# Reading a minibinder interface on a PIN domain protein

The binder covered a mixed surface of helices, strands and loops on a PIN domain-containing protein from Burkholderiales, where aromatic side chains lay among many charged ones.

Target sequence: MNLQDTFVILDTCVLLKPRVSDVLMDLRAEKVFAAHWTENIDVEFLRNMQEVFGVSEAGAQNRLRAMKRRCPEWEVYMFSSDFSAVPKQVDAKDRHVAAAAIALRHAVDKDIEDDAPGASYDVILVTDNVKDLAKNQMAKLGVRVLRSGAFLNEVYTAEPEATTRAVLQAAKDLKTPPYTVAELLHALREQGATTLVAQMSKALAVKPVERERMPKATA

The binder had 64 residues, arranged as two helices joined by a loop.

Starting sequence: MTKKEIIEELKKEAESEMRAQLFKISRFPYSNGGQSDEAVEEGREAFREVRKNYQQTIELLNKL

Predicted structure:
């Protein structure tokens, strides 16, 4: 699993979860996969950061810019033919995400056909809205649709040392107070990364721990 | 093969070539250590220029 054989579309819902997206950015920095999205996903990300999470526009733009520095290959252009290829079963609001993954499939196919005929490569749409994306129909188009936790399990299985480094780095990068590795592992388990968490917890001799909430003082 | 069928094949060829160019451009800043804001913006400028040239090509084909 590397930059040349694994290509990923990151859906807005995945980018919006900082504990997941920070791990994914550090995995990309380990060159485990290429990470991609679109201008349409930029628009959704900025809107949701402001309207749902109350982040300023400048703060949302800064976060987006930081992710693009980690994934300089991020941009995928969607042609009209990519939208036309979206299965009818895909929910209307998610058609642009499916089109993005189809566009990436086509771009990768053309590039590898020219340079590495017969090479095996993987195009993965990472999203937590799998039910809305017609997973079986997308698979027929050569796009695997995975939840973020399931994707993290596959990455750990393929690249356990690189994934361990990425999770440790993400724990250091989380804001003040920083997350412990144990707290980050708990959060990743909640996202369905059960294989990753079970194996890393054993290897590091660390038990996943829910982040402790401070009791509210009564007057 | 009709004139319209020939034009549609030319559009498909232009699209296929643009996919390859845009994809290679997106990977080029990475290959040259493109993690600075400046390198990312240079890649974006190149991406927009190729996209603009594709759109101009399609506009010309639509006039034939």
């Amino acid at each position: 699993m590397n930059l040349q054989d694994t290509f990923v579309i990151l859906d807005t819902c995945v980018l919006l979860k900082p504990r997941v997206s920070d791990v994914l950015m550090d995995l990309r920095a380990e060159k485990v996969f290429a990470a991609h999205w679109t201008e349409n996903i930029d628009v959704e990300f900025l809107r949701n950061m402001q309207e749902v999470f109350g982040v300023s526009e400048a703060g949302a733009q800064n976060r987006l810019r930081a992710m693009k520095r980690r994934c300089p290959e991020w941009e995928v252009y969607m042609f009209s033919s990519d939208f036309s290829a979206v299965p009818k079963q895909v929910d209307a609001k998610d058609r642009h995400v499916a089109a993005a993954a189809i566009a990436l499939r086509h771009a990768v196919d053309k590039d590898i056909e020219d340079d590495a005929p017969g090479a095996s490569y993987d195009v993965i749409l990472v999203t937590d809205n799998v039910k809305d994306l017609a997973k079986n129909q997308m698979a027929k188009l050569g796009v695997r649709v995975l939840r973020s936790g399931a994707f993290l399990n596959e990455v750990y299985t393929a690249e356990p040392e690189a994934t361990t480094r990425a999770v440790l780095q993400a724990a250091k990068d989380l804001k003040t107070p920083p997350y412990t590795v144990a707290e980050l592992l708990h959060a990743l388990r909640e996202q369905g990364a059960t294989t990753l968490v079970a194996q890393m917890s054993k290897a590091l001799a660390v038990k996943p721990v829910e982040r402790e909430r401070m009791p509210k003082a009564t007057a | 093969m009709t004139k319209k069928e020939i034009i549609e094949e030319l559009k498909k060829e232009a699209e296929s070539e643009m996919r390859a160019q845009l994809f290679k451009i997106s990977r080029f800043p990475y290959s040259n250590g493109g993690q600075s804001d400046e390198a990312v913006e240079e890649g974006r400028e190149a991406f927009r220029e190729v996209r603009k040239n594709y759109q101009q090509t399609i506009e010309l084909l639509n006039k034939l």

All structures and binding outcomes described here were predicted by computer, and none came from an experiment. Each candidate was made from the baseline, the best design up to that point, and compared with it.

## Helix 2 and the acidic patch

The first candidate, Q35M/R51D, was expected to be a weaker binder. In helix 2, binder Arg51 had formed salt bridges with target Glu39 and Glu75 and rested against Tyr77, while binder Gln35, in the loop, only grazed target Arg69. The candidate could not be placed reliably on the target. An aspartate facing two glutamates would plausibly be repelled, although this pairing did not isolate either mutation.

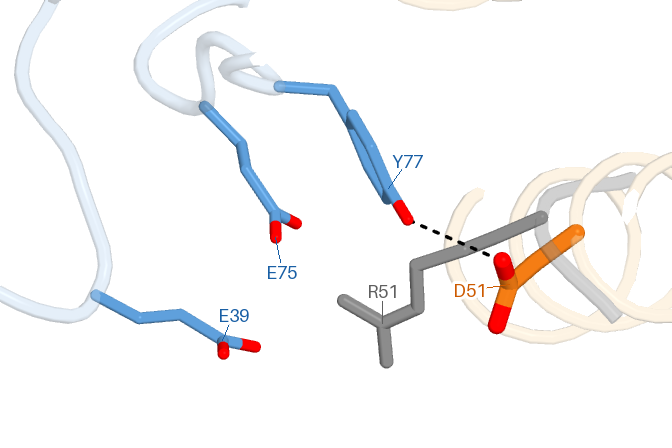
R51D beside target Glu39, Glu75 and Tyr77, with the old side chain in gray, the new one in orange and target residues in blue. Throughout, dashed lines are the polar contacts of just the one model drawn; the description keeps to bonds found in a majority of the models.

With R51K, predicted affinity increased greatly. Lysine kept both salt bridges and the contact with target Tyr77. Elsewhere, binder Tyr30, Val40 and Tyr54 gained contacts with target Glu73, Pro72 and Tyr77, respectively, and binder Arg44 no longer sat near the like charge of target Lys68. The smaller cation may have let the binder settle more closely while still satisfying the acidic patch. R51K entered the baseline.

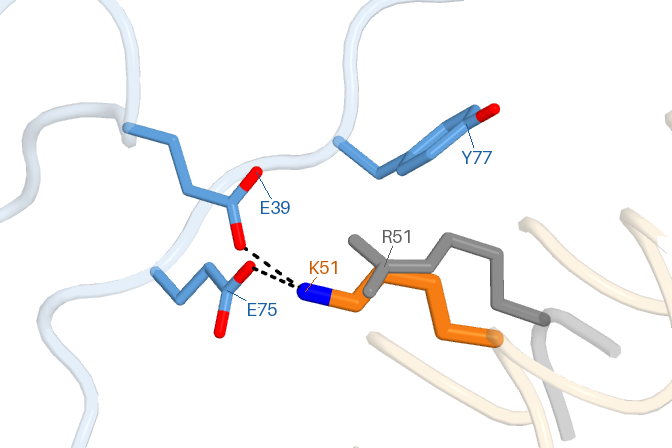
R51K with target Glu39, Glu75 and Tyr77.

## Helix 1 and positions off the contact face

F23V/K24L weakened the modelled interaction. Binder Phe23, in helix 1, had nestled against target Phe7, Ala107, Val108 and Asp111, whereas valine reached only Lys110. Leucine gave up the salt bridge from binder Lys24 to target Asp115. The binder shifted: its Ala20, Leu22 and Ser26 lost contacts, although its Arg27 found target Asp114 and Asp115, and its Tyr30 met target Phe7. Either mutation could have been responsible.

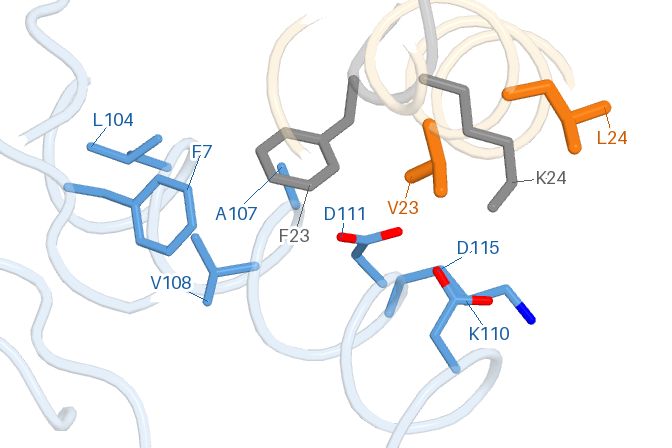
F23V/K24L with target Phe7, Ala107, Val108, Lys110, Asp111 and Asp115.

F23Y/Q35K was predicted to destabilize the complex. Tyrosine retained target Ala107, Val108 and Asp111 but lost Phe7, and binder Val40 parted from target Pro72. Binder position 35 made no lasting contact before or after. The added hydroxyl may have suited the largely nonpolar site poorly, though an effect of the new lysine could not be excluded.

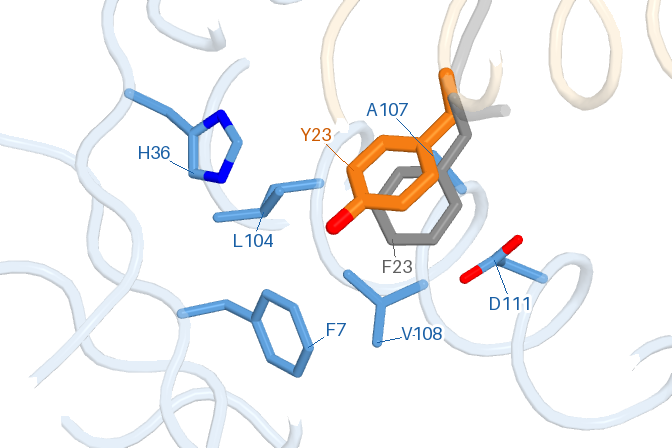
F23Y with target Phe7, His36, Leu104, Ala107, Val108 and Asp111.

A39I left predicted affinity about the same. Neither side chain at this helix 2 position engaged the target, so the extra bulk apparently had nothing to cover. Binder Gln35 picked up a contact with target Pro72, but the baseline stayed as it was.

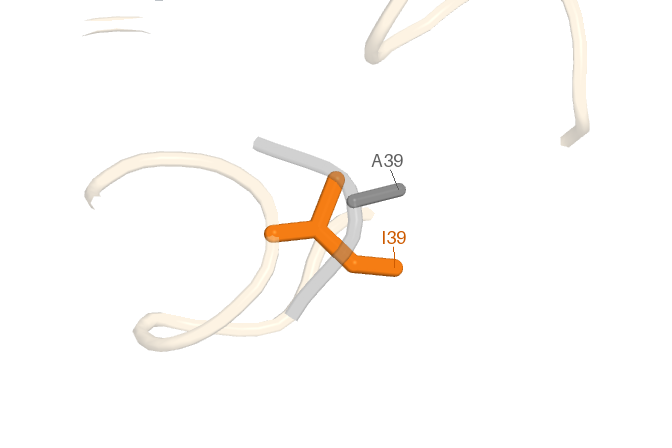
A39I, with no target residue close enough to be drawn.

The modelled interaction was likewise unchanged by Q56E, which was not kept. This helix 2 position had no stable target contact as either amide or acid, leaving the new charge without a partner across the interface.

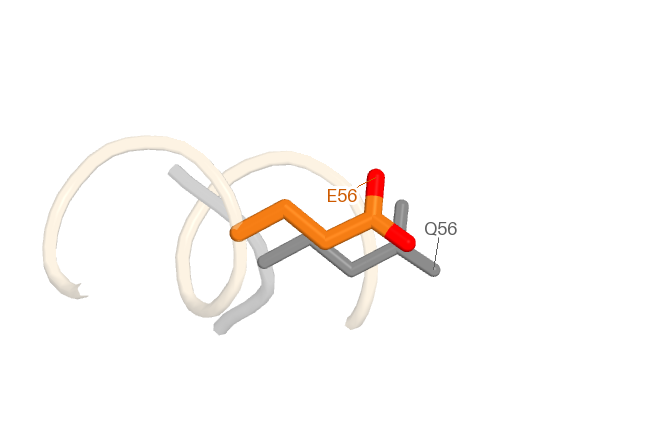
Q56E, with no target residue near enough to show.

F23L was expected to reduce affinity sharply. Leucine touched the same four target residues as phenylalanine, and binder Gln35 and Asp37 even gained contacts with target Pro72 and Arg69, respectively. The contacts therefore did not explain the loss. Perhaps a branched side chain could reach the same neighbours without fitting them as snugly as a flat aromatic ring.

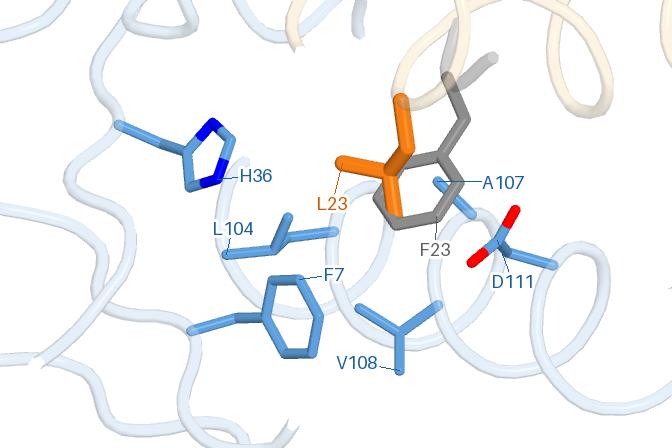
F23L with target Phe7, His36, Leu104, Ala107, Val108 and Asp111.

Predicted affinity decreased with L22G. Binder Leu22 had lain against target Tyr77, and glycine, lacking a side chain, made no replacement contact. Glycine also favors helices poorly, so the mutation may have both removed packing and loosened helix 1.

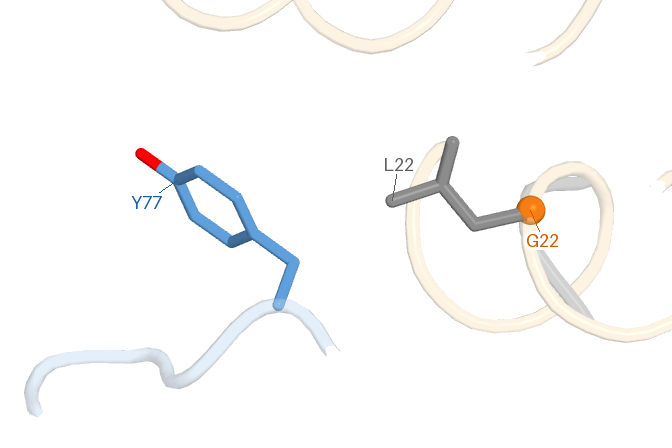
L22G beside target Tyr77.

F23Q made the modelled interaction much weaker. Glutamine traded the ring's packing for a hydrogen bond to the backbone of target Lys110. The binder moved, and its Ala20, Leu22 and Ser26 came away from target Lys110, Tyr77 and Glu73, respectively. A polar amide apparently could not hold helix 1 in place as the ring had, and the baseline kept Phe23.

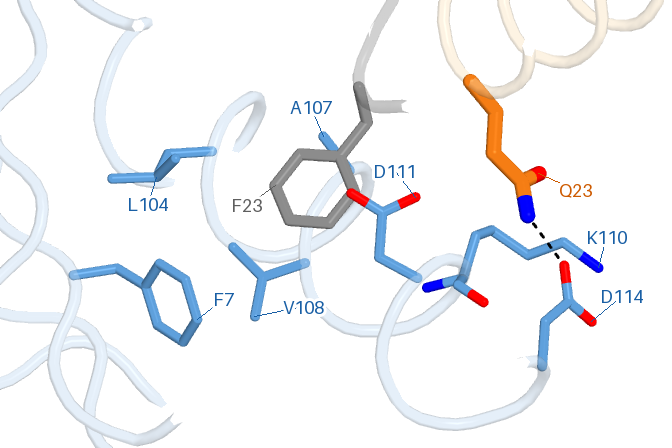
F23Q with target Phe7, Ala107, Val108, Lys110 and Asp111.

## Around target Tyr77 and Phe79

The Y54I candidate was expected to bind about as well as the baseline and was not adopted. Isoleucine in helix 2 covered target Tyr77 and Phe79, as tyrosine had. Binder Gln55 also reached the first of those rings, and binder Ile58 reached both. Nonpolar contact seemed sufficient here, even without an aromatic side chain.

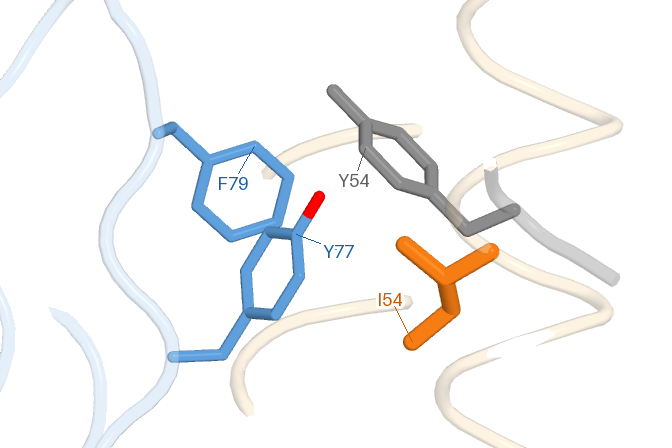
Y54I with target Tyr77 and Phe79.

M18T/A20R was predicted to stabilize the complex, and both helix 1 mutations joined the baseline. Threonine kept methionine's contact with target Phe79 but lost Tyr77, while arginine lay against target Lys110, as alanine had. These contacts offered no clear explanation. Extra positive charge may have suited the nearby target aspartates, but no new salt bridge appeared, and neither mutation was tested alone.

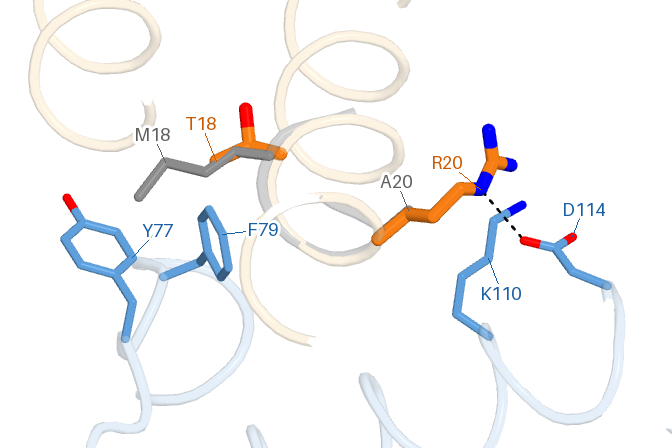
M18T/A20R with target Tyr77, Phe79, Lys110 and Asp114.

## The binder's loop and the helix leading into it

G33S made no appreciable difference to predicted affinity and was set aside. Neither glycine nor serine at this loop position held a contact with the target, so the added hydroxyl found no partner there.

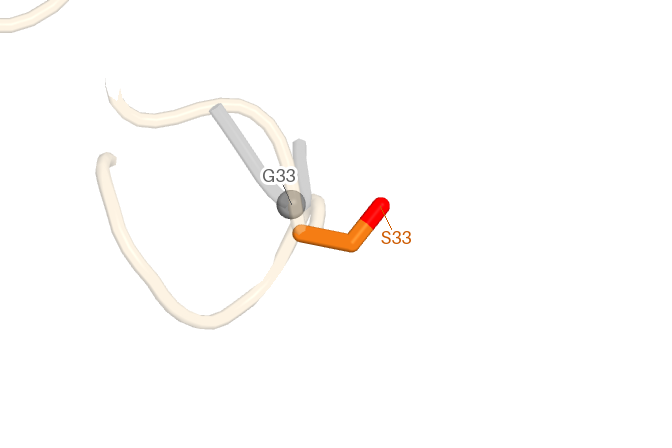
G33S, with no target residue within drawing range.

On its own, Q35M left the modelled interaction about as strong as before and was not retained. Glutamine had brushed target Pro72, and methionine made no persistent contact. Although the baseline had since changed, this suggested that R51D had caused the first candidate's predicted loss.

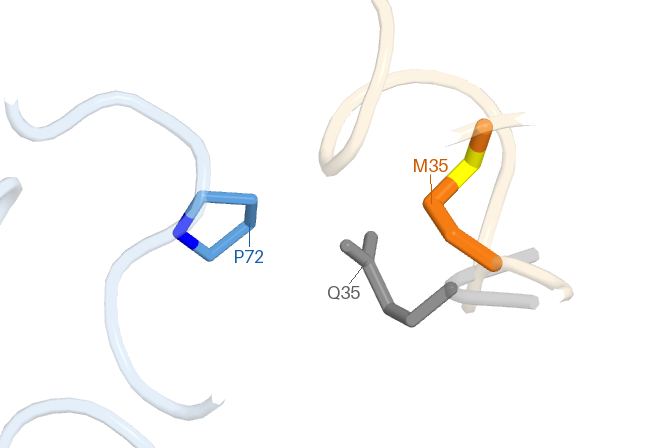
Q35M near target Pro72.

P29I was expected to enhance affinity and was carried forward. At the end of helix 1, proline had made no stable target contact, whereas isoleucine settled against target Pro72 and Glu73. Neighbouring binder Tyr30 gained backbone hydrogen bonds to target Arg28 and Lys31, plus a bond to the Lys31 backbone. In exchange, binder Ser26 lost its packing with target Glu73, and binder Arg44 its packing with target Trp74 and Glu75. Replacing proline may have both supplied nonpolar surface and freed the backbone to adjust.

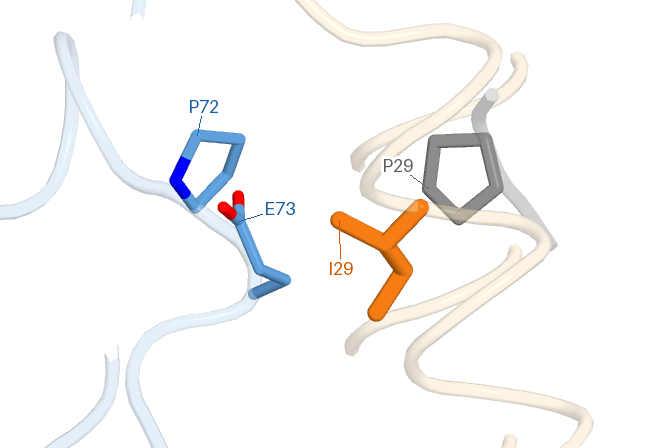
P29I with target Pro72 and Glu73.

Predicted affinity held steady with T18A/R20H, so the baseline stood. Alanine still touched target Phe79, and histidine kept target Lys110 while adding Asp114. Binder Gln55 gained a hydrogen bond to target Tyr77, and binder Arg19 lost one to the backbone of target Ala103. Both positions may have been tolerant, or opposing effects may have cancelled.

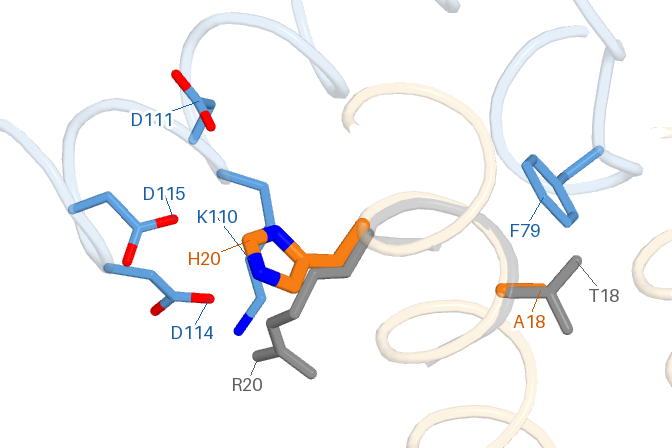
T18A/R20H with target Phe79, Lys110, Asp111, Asp114 and Asp115.

G33L was predicted neither to stabilize nor to destabilize the complex, and it was left out. Glycine had skimmed target Arg28, Lys31 and Pro72, while leucine rested on Pro72. Binder Ser31 gained a backbone hydrogen bond to target Lys31 as binder Tyr30 lost its own to target Arg28, which looked like an even exchange.

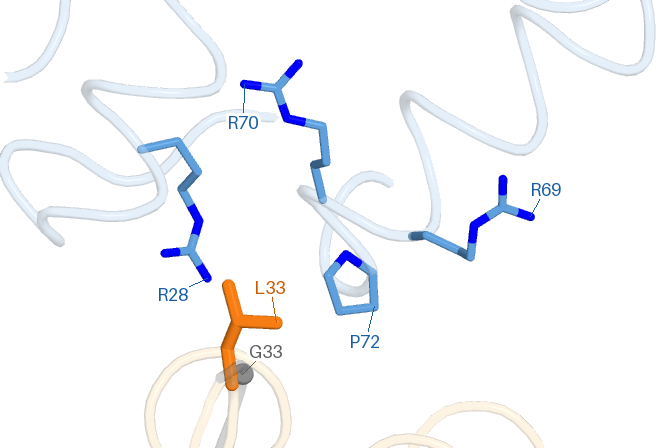
G33L with target Arg28, Arg69, Arg70 and Pro72.

## The interface as a whole

The best design carried M18T/A20R/P29I/R51K. Its interface was modelled with confidence, and it was expected to be a far stronger binder than the starting design.

Final sequence: MTKKEIIEELKKEAESETRRQLFKISRFIYSNGGQSDEAVEEGREAFREVKKNYQQTIELLNKL

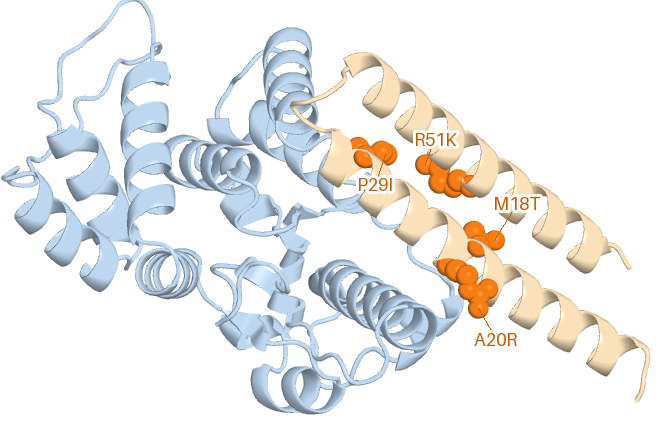
The whole final complex, with the target in pale blue, the binder in pale orange and side chains that differ from the start as orange spheres.

The predictions favored phenylalanine at binder position 23, against target Phe7, Ala107 and Val108, and a positive charge at binder position 51, facing target Glu39 and Glu75, with lysine well ahead of arginine. They also favored nonpolar cover for target Tyr77 and Phe79, from leucine at binder position 22 and either tyrosine or isoleucine at 54. Isoleucine was preferred to proline at binder position 29, beside the hydrogen-bonding Tyr30. At binder positions 18 and 20, threonine with arginine did about as well as alanine with histidine. Binder Glu15, Arg19, Lys24 and Arg44 supplied further polar contacts, though none was tested individually.

The predictions argued against replacing binder Phe23, even conservatively, against stripping Leu22 to glycine, and probably against an acid at position 51. Single mutations at binder positions 33, 35, 39 and 56, at or beyond the edge of the interface, brought no predicted benefit.